# Side-chain fit in a nanobody against a DUF4258 domain-containing protein

The site considered here, on a DUF4258 domain-containing protein, poses a problem of mixed chemistry. Hydrophobic side chains from strands and helices lie beside charged residues and an exposed strand edge, so a binder must cover nonpolar surface while giving nearby polar groups either a partner or access to water.

Target sequence: MEFETRYGPLYVTRHAIERWVQRTGRSELEMLGALSRAWRPSKRQLRRIRQREAGWSPRRILECDHAYFILKNGSIVTVYDKH

Starting nanobody (VHH): QVQLQESGGGLVMTGGSLRLSCAVSGRTSSTKVYAWFRQAPGKEREFVSGMIWEFNIKYSADSVKDRFTISRDKTKNTVYLQMNSLKPEDTAVYYCAAAKRAGLFELANWRAYDYWGQGTQVTVSS

Predicted starting complex, target first:
Amino acid sequence: MEFETRYGPLYVTRHAIERWVQRTGRSELEMLGALSRAWRPSKRQLRRIRQREAGWSPRRILECDHAYFILKNGSIVTVYDKH
Amino acid sequence: QVQLQESGGGLVMTGGSLRLSCAVSGRTSSTKVYAWFRQAPGKEREFVSGMIWEFNIKYSADSVKDRFTISRDKTKNTVYLQMNSLKPEDTAVYYCAAAKRAGLFELANWRAYDYWGQGTQVTVSS
Repeated sequence: MEFETRYGPLYVTRHAIERWVQRTGRSELEMLGALSRAWRPSKRQLRRIRQREAGWSPRRILECDHAYFILKNGSIVTVYDKH
Repeated sequence: QVQLQESGGGLVMTGGSLRLSCAVSGRTSSTKVYAWFRQAPGKEREFVSGMIWEFNIKYSADSVKDRFTISRDKTKNTVYLQMNSLKPEDTAVYYCAAAKRAGLFELANWRAYDYWGQGTQVTVSS
């Protein structure tokens, strides 16, 4: 399902939903809420994320209170926790 | 209990526009998803457009996403469907529906919706 967001049209993958629920314990609808309020991480946070997820080179990362959203080609492909 | 009441249907020429309204009343704080479905004679109920109320996040069937826009007004507690560039194949009874919860892959599935209005007829003539 493609969603109209303030970041443009975004597709949410089944994998990203599963990781969101696994890592945050929050509902699928709450994921959309968190996305609607998300922001861009600081340079320091981006560097830390790249070190933690070696071998990854995501195009765009969005941050919310509970997690990081990893975007590729207009899709949220996975979700990382914040510790 | 949530009650949904549609209005704004009618007869319109091909290429015309209509705005449907869905007045929402009752215990609305628990309903999070609102959607429009339609059903033409001899066809199954078809998803049109939906939204996550609190976040104003919208999703539409590919066949209508360039012509139809769902919206809401929190003050009037109302969901709208703006229908532009209407075609004869848009002729149907349009239903407003609401759900307390739904999986993101179930949002186009009418079986995921808990509450339904009585429908409003839209007829598009040549």

Residues are numbered sequentially along each chain, not by an antibody convention. All structures are predictions, and every effect on binding is estimated from their modelled interfaces rather than measured. Each candidate is built from, and compared with, the parent sequence, meaning the best design so far. Substitutions always refer to the binder.

## Around target L29, L32 and E28

The first candidate, I52F, enlarges a CDR2 residue that rests against target L32. Predicted binding is unchanged. The phenylalanine reaches target L29 as well as L32, but binder V33 loses its hold on L29, so the ring may largely exchange one contact for another.

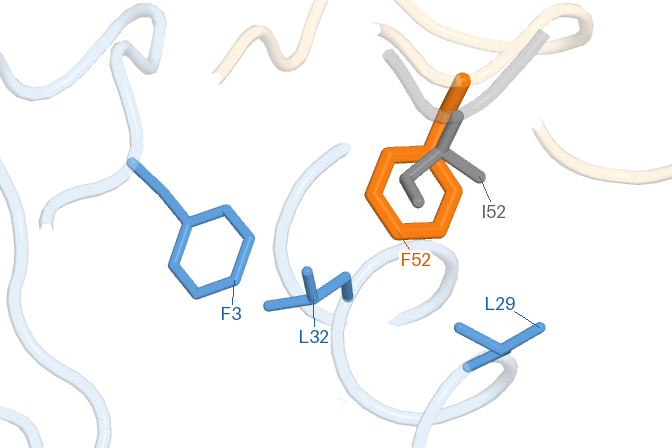
I52F beside target F3, L29 and L32, with the old side chain in gray, the new one in orange and the target's residues in blue. Here and below, any dashes link polar atoms that lie close in one sampled model; only those that persist from model to model count as bonds in the text.

In CDR3, G103Y replaces a glycine that only grazes target E28. The candidate ranks level with the parent sequence. Despite its size, the tyrosine makes no more than the same marginal contact.

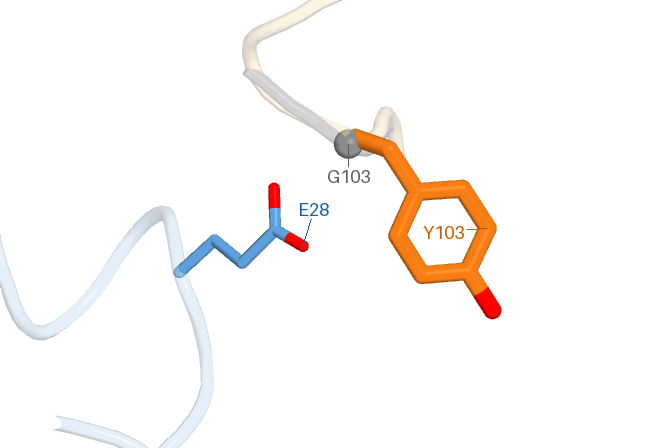
G103Y with target E28.

R101I removes a positive charge from a CDR3 position at the fringe of target L29. There is neither a predicted gain nor a loss. The isoleucine stays peripheral, probably too distant for its hydrophobicity to count.

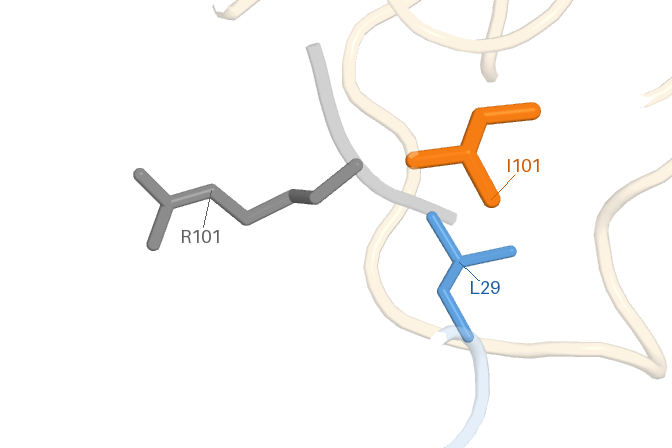
R101I with target L29.

K32R exchanges basic residues in CDR1, where the lysine lies against target L29. Predicted binding stays about the same. Arginine keeps the contact, plausibly because either side chain offers the leucine an aliphatic stem. None of these substitutions is retained.

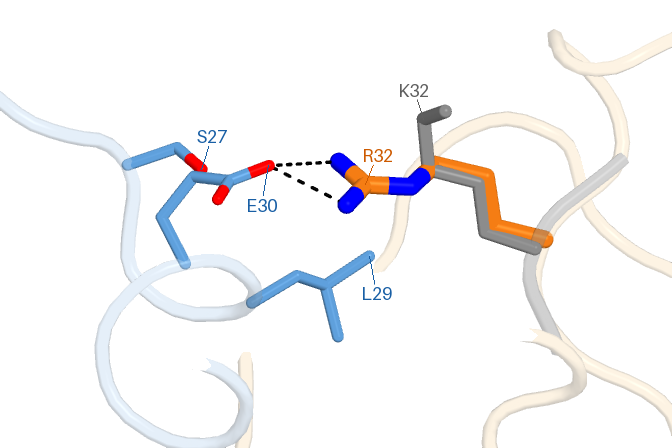
K32R near target S27, L29 and E30.

## The hydrophobic patch between strand and helices

L104A truncates a CDR3 leucine that touches target F3, I17, E28 and L32 and hydrogen-bonds to E28 through its backbone. Predicted binding is reduced, and the leucine stays. Alanine preserves the hydrogen bond but gives up the side-chain packing, which suggests that this patch needs to be filled with nonpolar bulk.

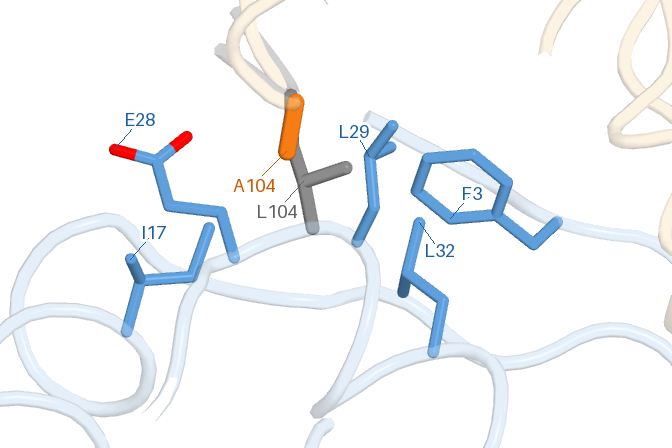
L104A among target F3, I17, E28, L29 and L32.

F55P replaces the CDR2 ring that covers target L32 and G33. This candidate ranks worse and is discarded. Proline touches G33 and S36 but not L32. A helical glycine leaves a flat surface that suits an aromatic ring, and proline probably covers it less well while also constraining the loop.

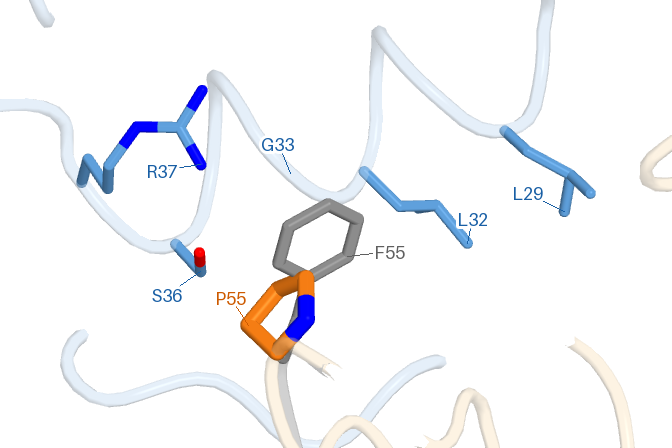
F55P beside target L29, L32, G33, S36 and R37.

F55Y/L104I/F105E alters both of those positions, together with a CDR3 phenylalanine lying against target T13, R14 and I17. Predicted binding is improved, and this becomes the parent sequence. Y55 and I104 keep their predecessors' partners, while E105 gives up T13 and I17 but forms a salt bridge with R14. Charge pairing is a plausible contributor, although this comparison cannot divide the credit.

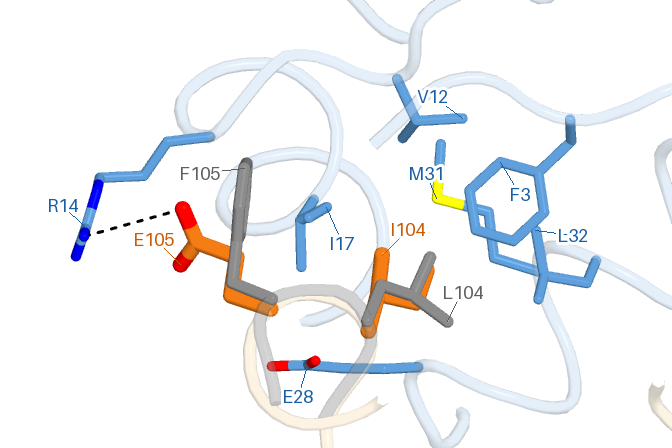
L104I/F105E with target F3, V12, R14, I17, E28 and L32.

## CDR2 along the target strand

In the new parent sequence, binder I57 touches target F3, L32 and S36. Its isomeric substitution, I57L, gives a predicted gain and is carried forward. Leucine keeps F3 and L32 and lets go of S36. With no new partner, the advantage may come from moving the branch point away from the backbone, allowing a better fit between the two hydrophobic residues.

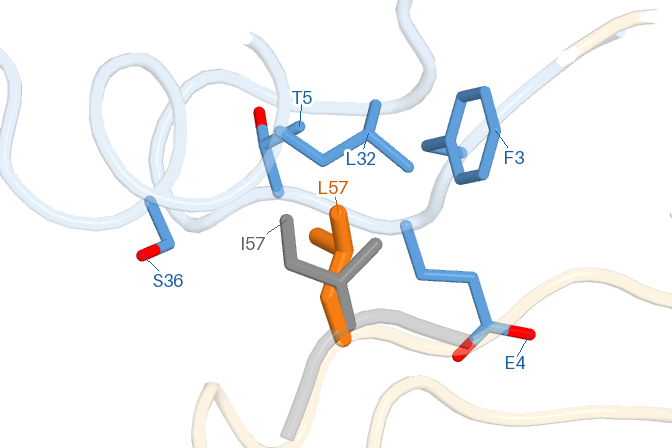
I57L with target F3, E4, T5, L32 and S36.

Y55F/L57I/K58R restores two starting residues, at positions touching target L32/G33 and F3/L32 respectively. It also replaces K58, which lies against target E4 and shares a backbone hydrogen bond with it. The result is a predicted loss, so the parent sequence stands. R58 adds a salt bridge to E4, but F55 loses L32, and I57 returns to S36. Undoing I57L probably accounts for some of the loss, and the extra ion pair does not rescue the combination.

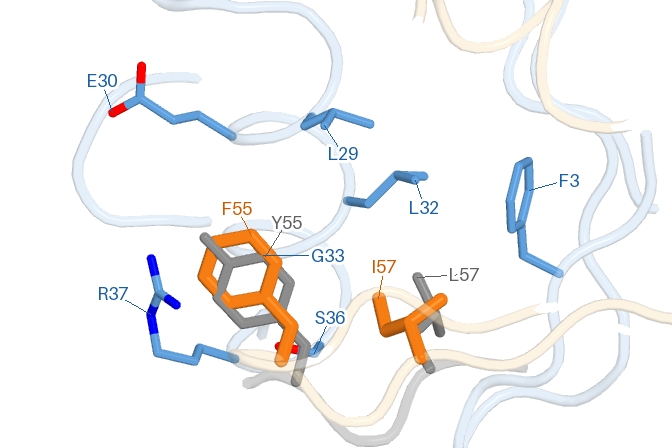
Y55F/L57I with target F3, L29, L32, G33 and S36.

## CDR3 beside target E28

G103H revisits the glycine at the margin of target E28. The candidate ranks better and takes over as the parent sequence. Histidine itself still only brushes E28, but elsewhere binder Y55 and A102 now meet target L29, and I104 reaches target V12. The effect may therefore be indirect, through the seating of the loops. The contacts do not explain why tyrosine, tried in an earlier background, brought no such benefit.

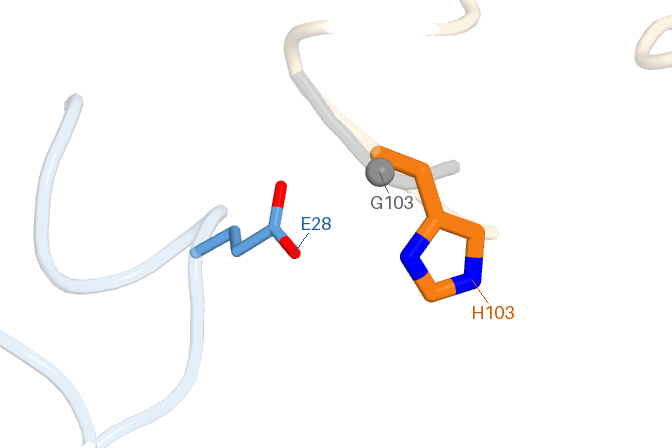
G103H with target E28.

I104Y puts an aromatic ring in place of the isoleucine that now contacts target F3, V12, I17, E28 and L32. Predicted binding is sharply reduced, and the substitution is rejected. Tyrosine hydrogen-bonds to the backbone of target M1 and V12 and keeps its own backbone bond to E28. However, it no longer packs against E28 or L32, and binder E105 loses its packing against R14. The ring seems too long for the site, reaching toward the strands at the expense of the helices.

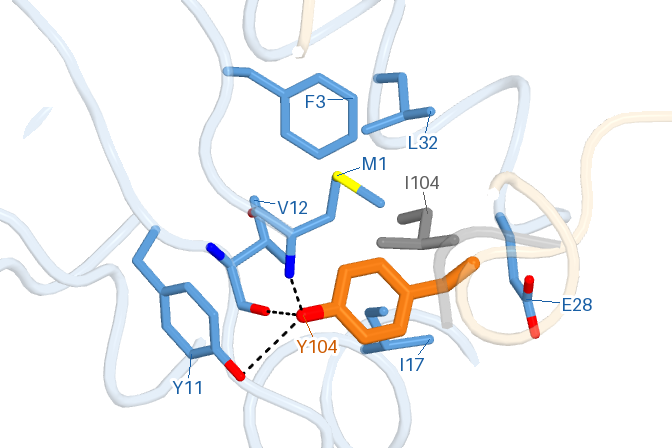
I104Y among target M1, F3, V12, I17, E28 and L32.

## CDR2 over the target helix

I52V shortens the side chain resting on target L32. Predicted binding is essentially unchanged, and isoleucine is kept. Valine only skims L29 and L32. Since phenylalanine was also tolerated, this position probably contributes little.

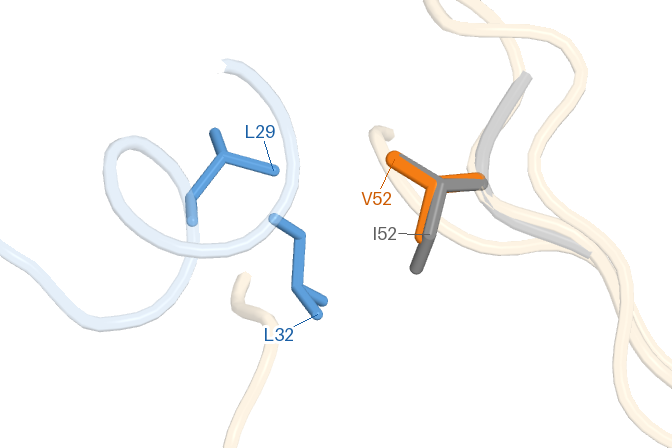
I52V with target L29 and L32.

Y55F, now made alone, removes the hydroxyl from the ring covering target L29, L32 and G33. It ranks alongside the parent sequence, which retains tyrosine. Phenylalanine keeps the same partners, implying that the ring matters more than the hydroxyl. This also makes position 55 a less likely cause of the earlier combined gain and loss.

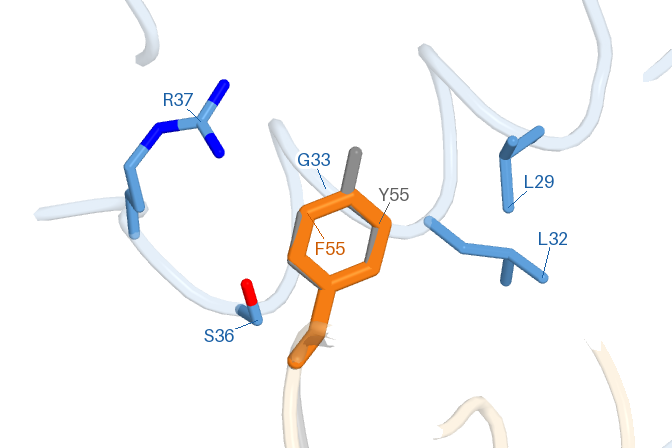
Y55F beside target L29, L32, G33, S36 and R37.

## Both loops around target F3

L57W/H103F/E105D changes the leucine against target F3 and L32, the histidine near target E28 and the glutamate paired with target R14. The predicted loss is large, and none of the substitutions is kept. Tryptophan extends to target T5, L10, L35 and S36, but binder Y55, K58 and I104 lose packing against L29, E4 and V12, respectively. F103 remains marginal, while the shorter D105 loses the salt bridge and sits near the like-charged E28. Crowding and repulsion are both plausible causes, but they cannot be separated here.

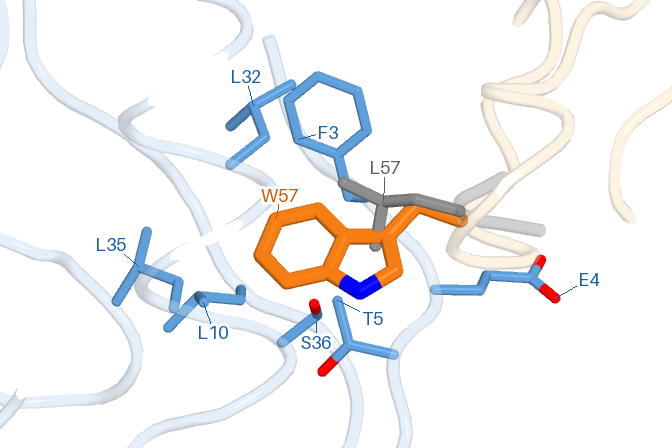
L57W with target F3, T5, L10, L32, L35 and S36.

Y55F/L57A/Y59H alters the CDR2 residues that cover the target helix at L29, L32 and G33 and the strand at M1 and F3. It ranks far worse and is set aside. No reliable bound arrangement is predicted, so its contacts cannot be interpreted. Because Y55F alone is neutral, suspicion falls on L57A, Y59H or both, each of which removes nonpolar surface next to F3.

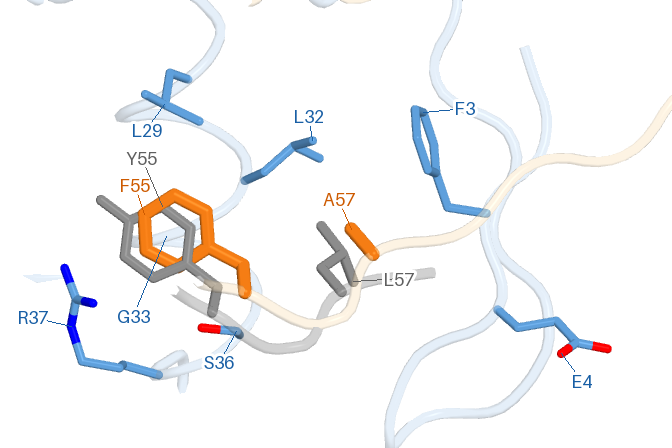
Y55F/L57A with target F3, L29, L32 and G33.

I104L restores the starting leucine at the position touching target F3, V12, I17, E28 and L32. Predicted binding is greatly reduced, so isoleucine remains. Leucine keeps the same partners and the backbone hydrogen bond, and the only contact lost is binder K58's packing against target E4. That scarcely explains so large an effect. Isoleucine's branching may fit better in this background, in which case L104I may also have contributed to the earlier combined gain.

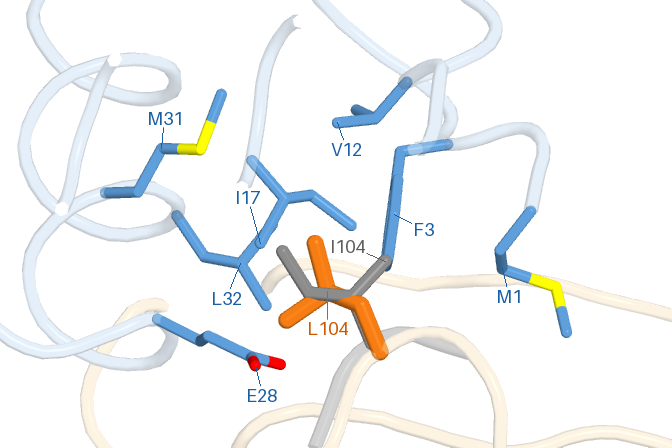
I104L among target F3, V12, I17, E28, M31 and L32.

## The assembled interface

The best design carries F55Y/I57L/G103H/L104I/F105E. It ranks far better than the starting nanobody, and its interface is predicted with confidence.

Final sequence: QVQLQESGGGLVMTGGSLRLSCAVSGRTSSTKVYAWFRQAPGKEREFVSGMIWEYNLKYSADSVKDRFTISRDKTKNTVYLQMNSLKPEDTAVYYCAAAKRAHIEELANWRAYDYWGQGTQVTVSS

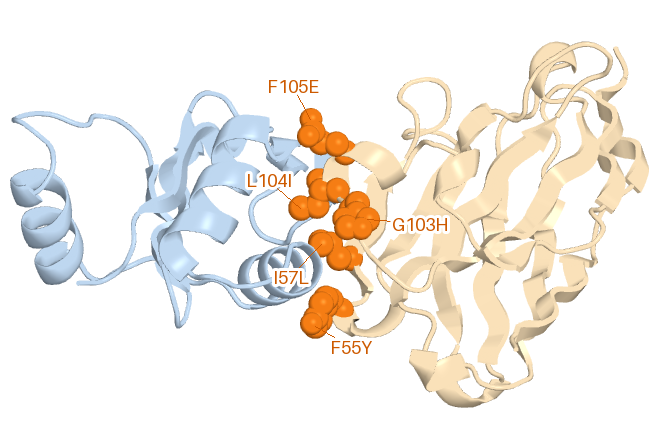
The final complex, with the target in pale blue, the binder in pale orange and the side chains that differ from the start as orange spheres.

The predictions favor a binder that closely covers target F3 and L32 from both CDR2 and CDR3. Binder position 104 is best served by isoleucine, which also reaches target V12 and I17, whereas position 57 prefers leucine. These isomers are not interchangeable at either site. Position 55 calls for an aromatic ring over target L32 and G33, with or without a hydroxyl. Histidine is favored at 103, apparently for indirect reasons, while positions 32, 52 and 101 tolerate the changes tried.

Around this core, the preferred model pairs binder E105 with target R14, although that substitution is never tested alone. It also keeps Y59 against target M1 and F3, the backbone hydrogen bond from K58 to target E4, and the salt bridge from framework K65 to target E2.

The predictions argue against alanine, tyrosine or a return to leucine at 104, and against proline at 55. Less certainly, because the evidence comes from combinations, they disfavor alanine or tryptophan at 57, histidine at 59 and aspartate at 105. An added hydrogen bond or salt bridge is not expected to help if it comes at the cost of the hydrophobic fit.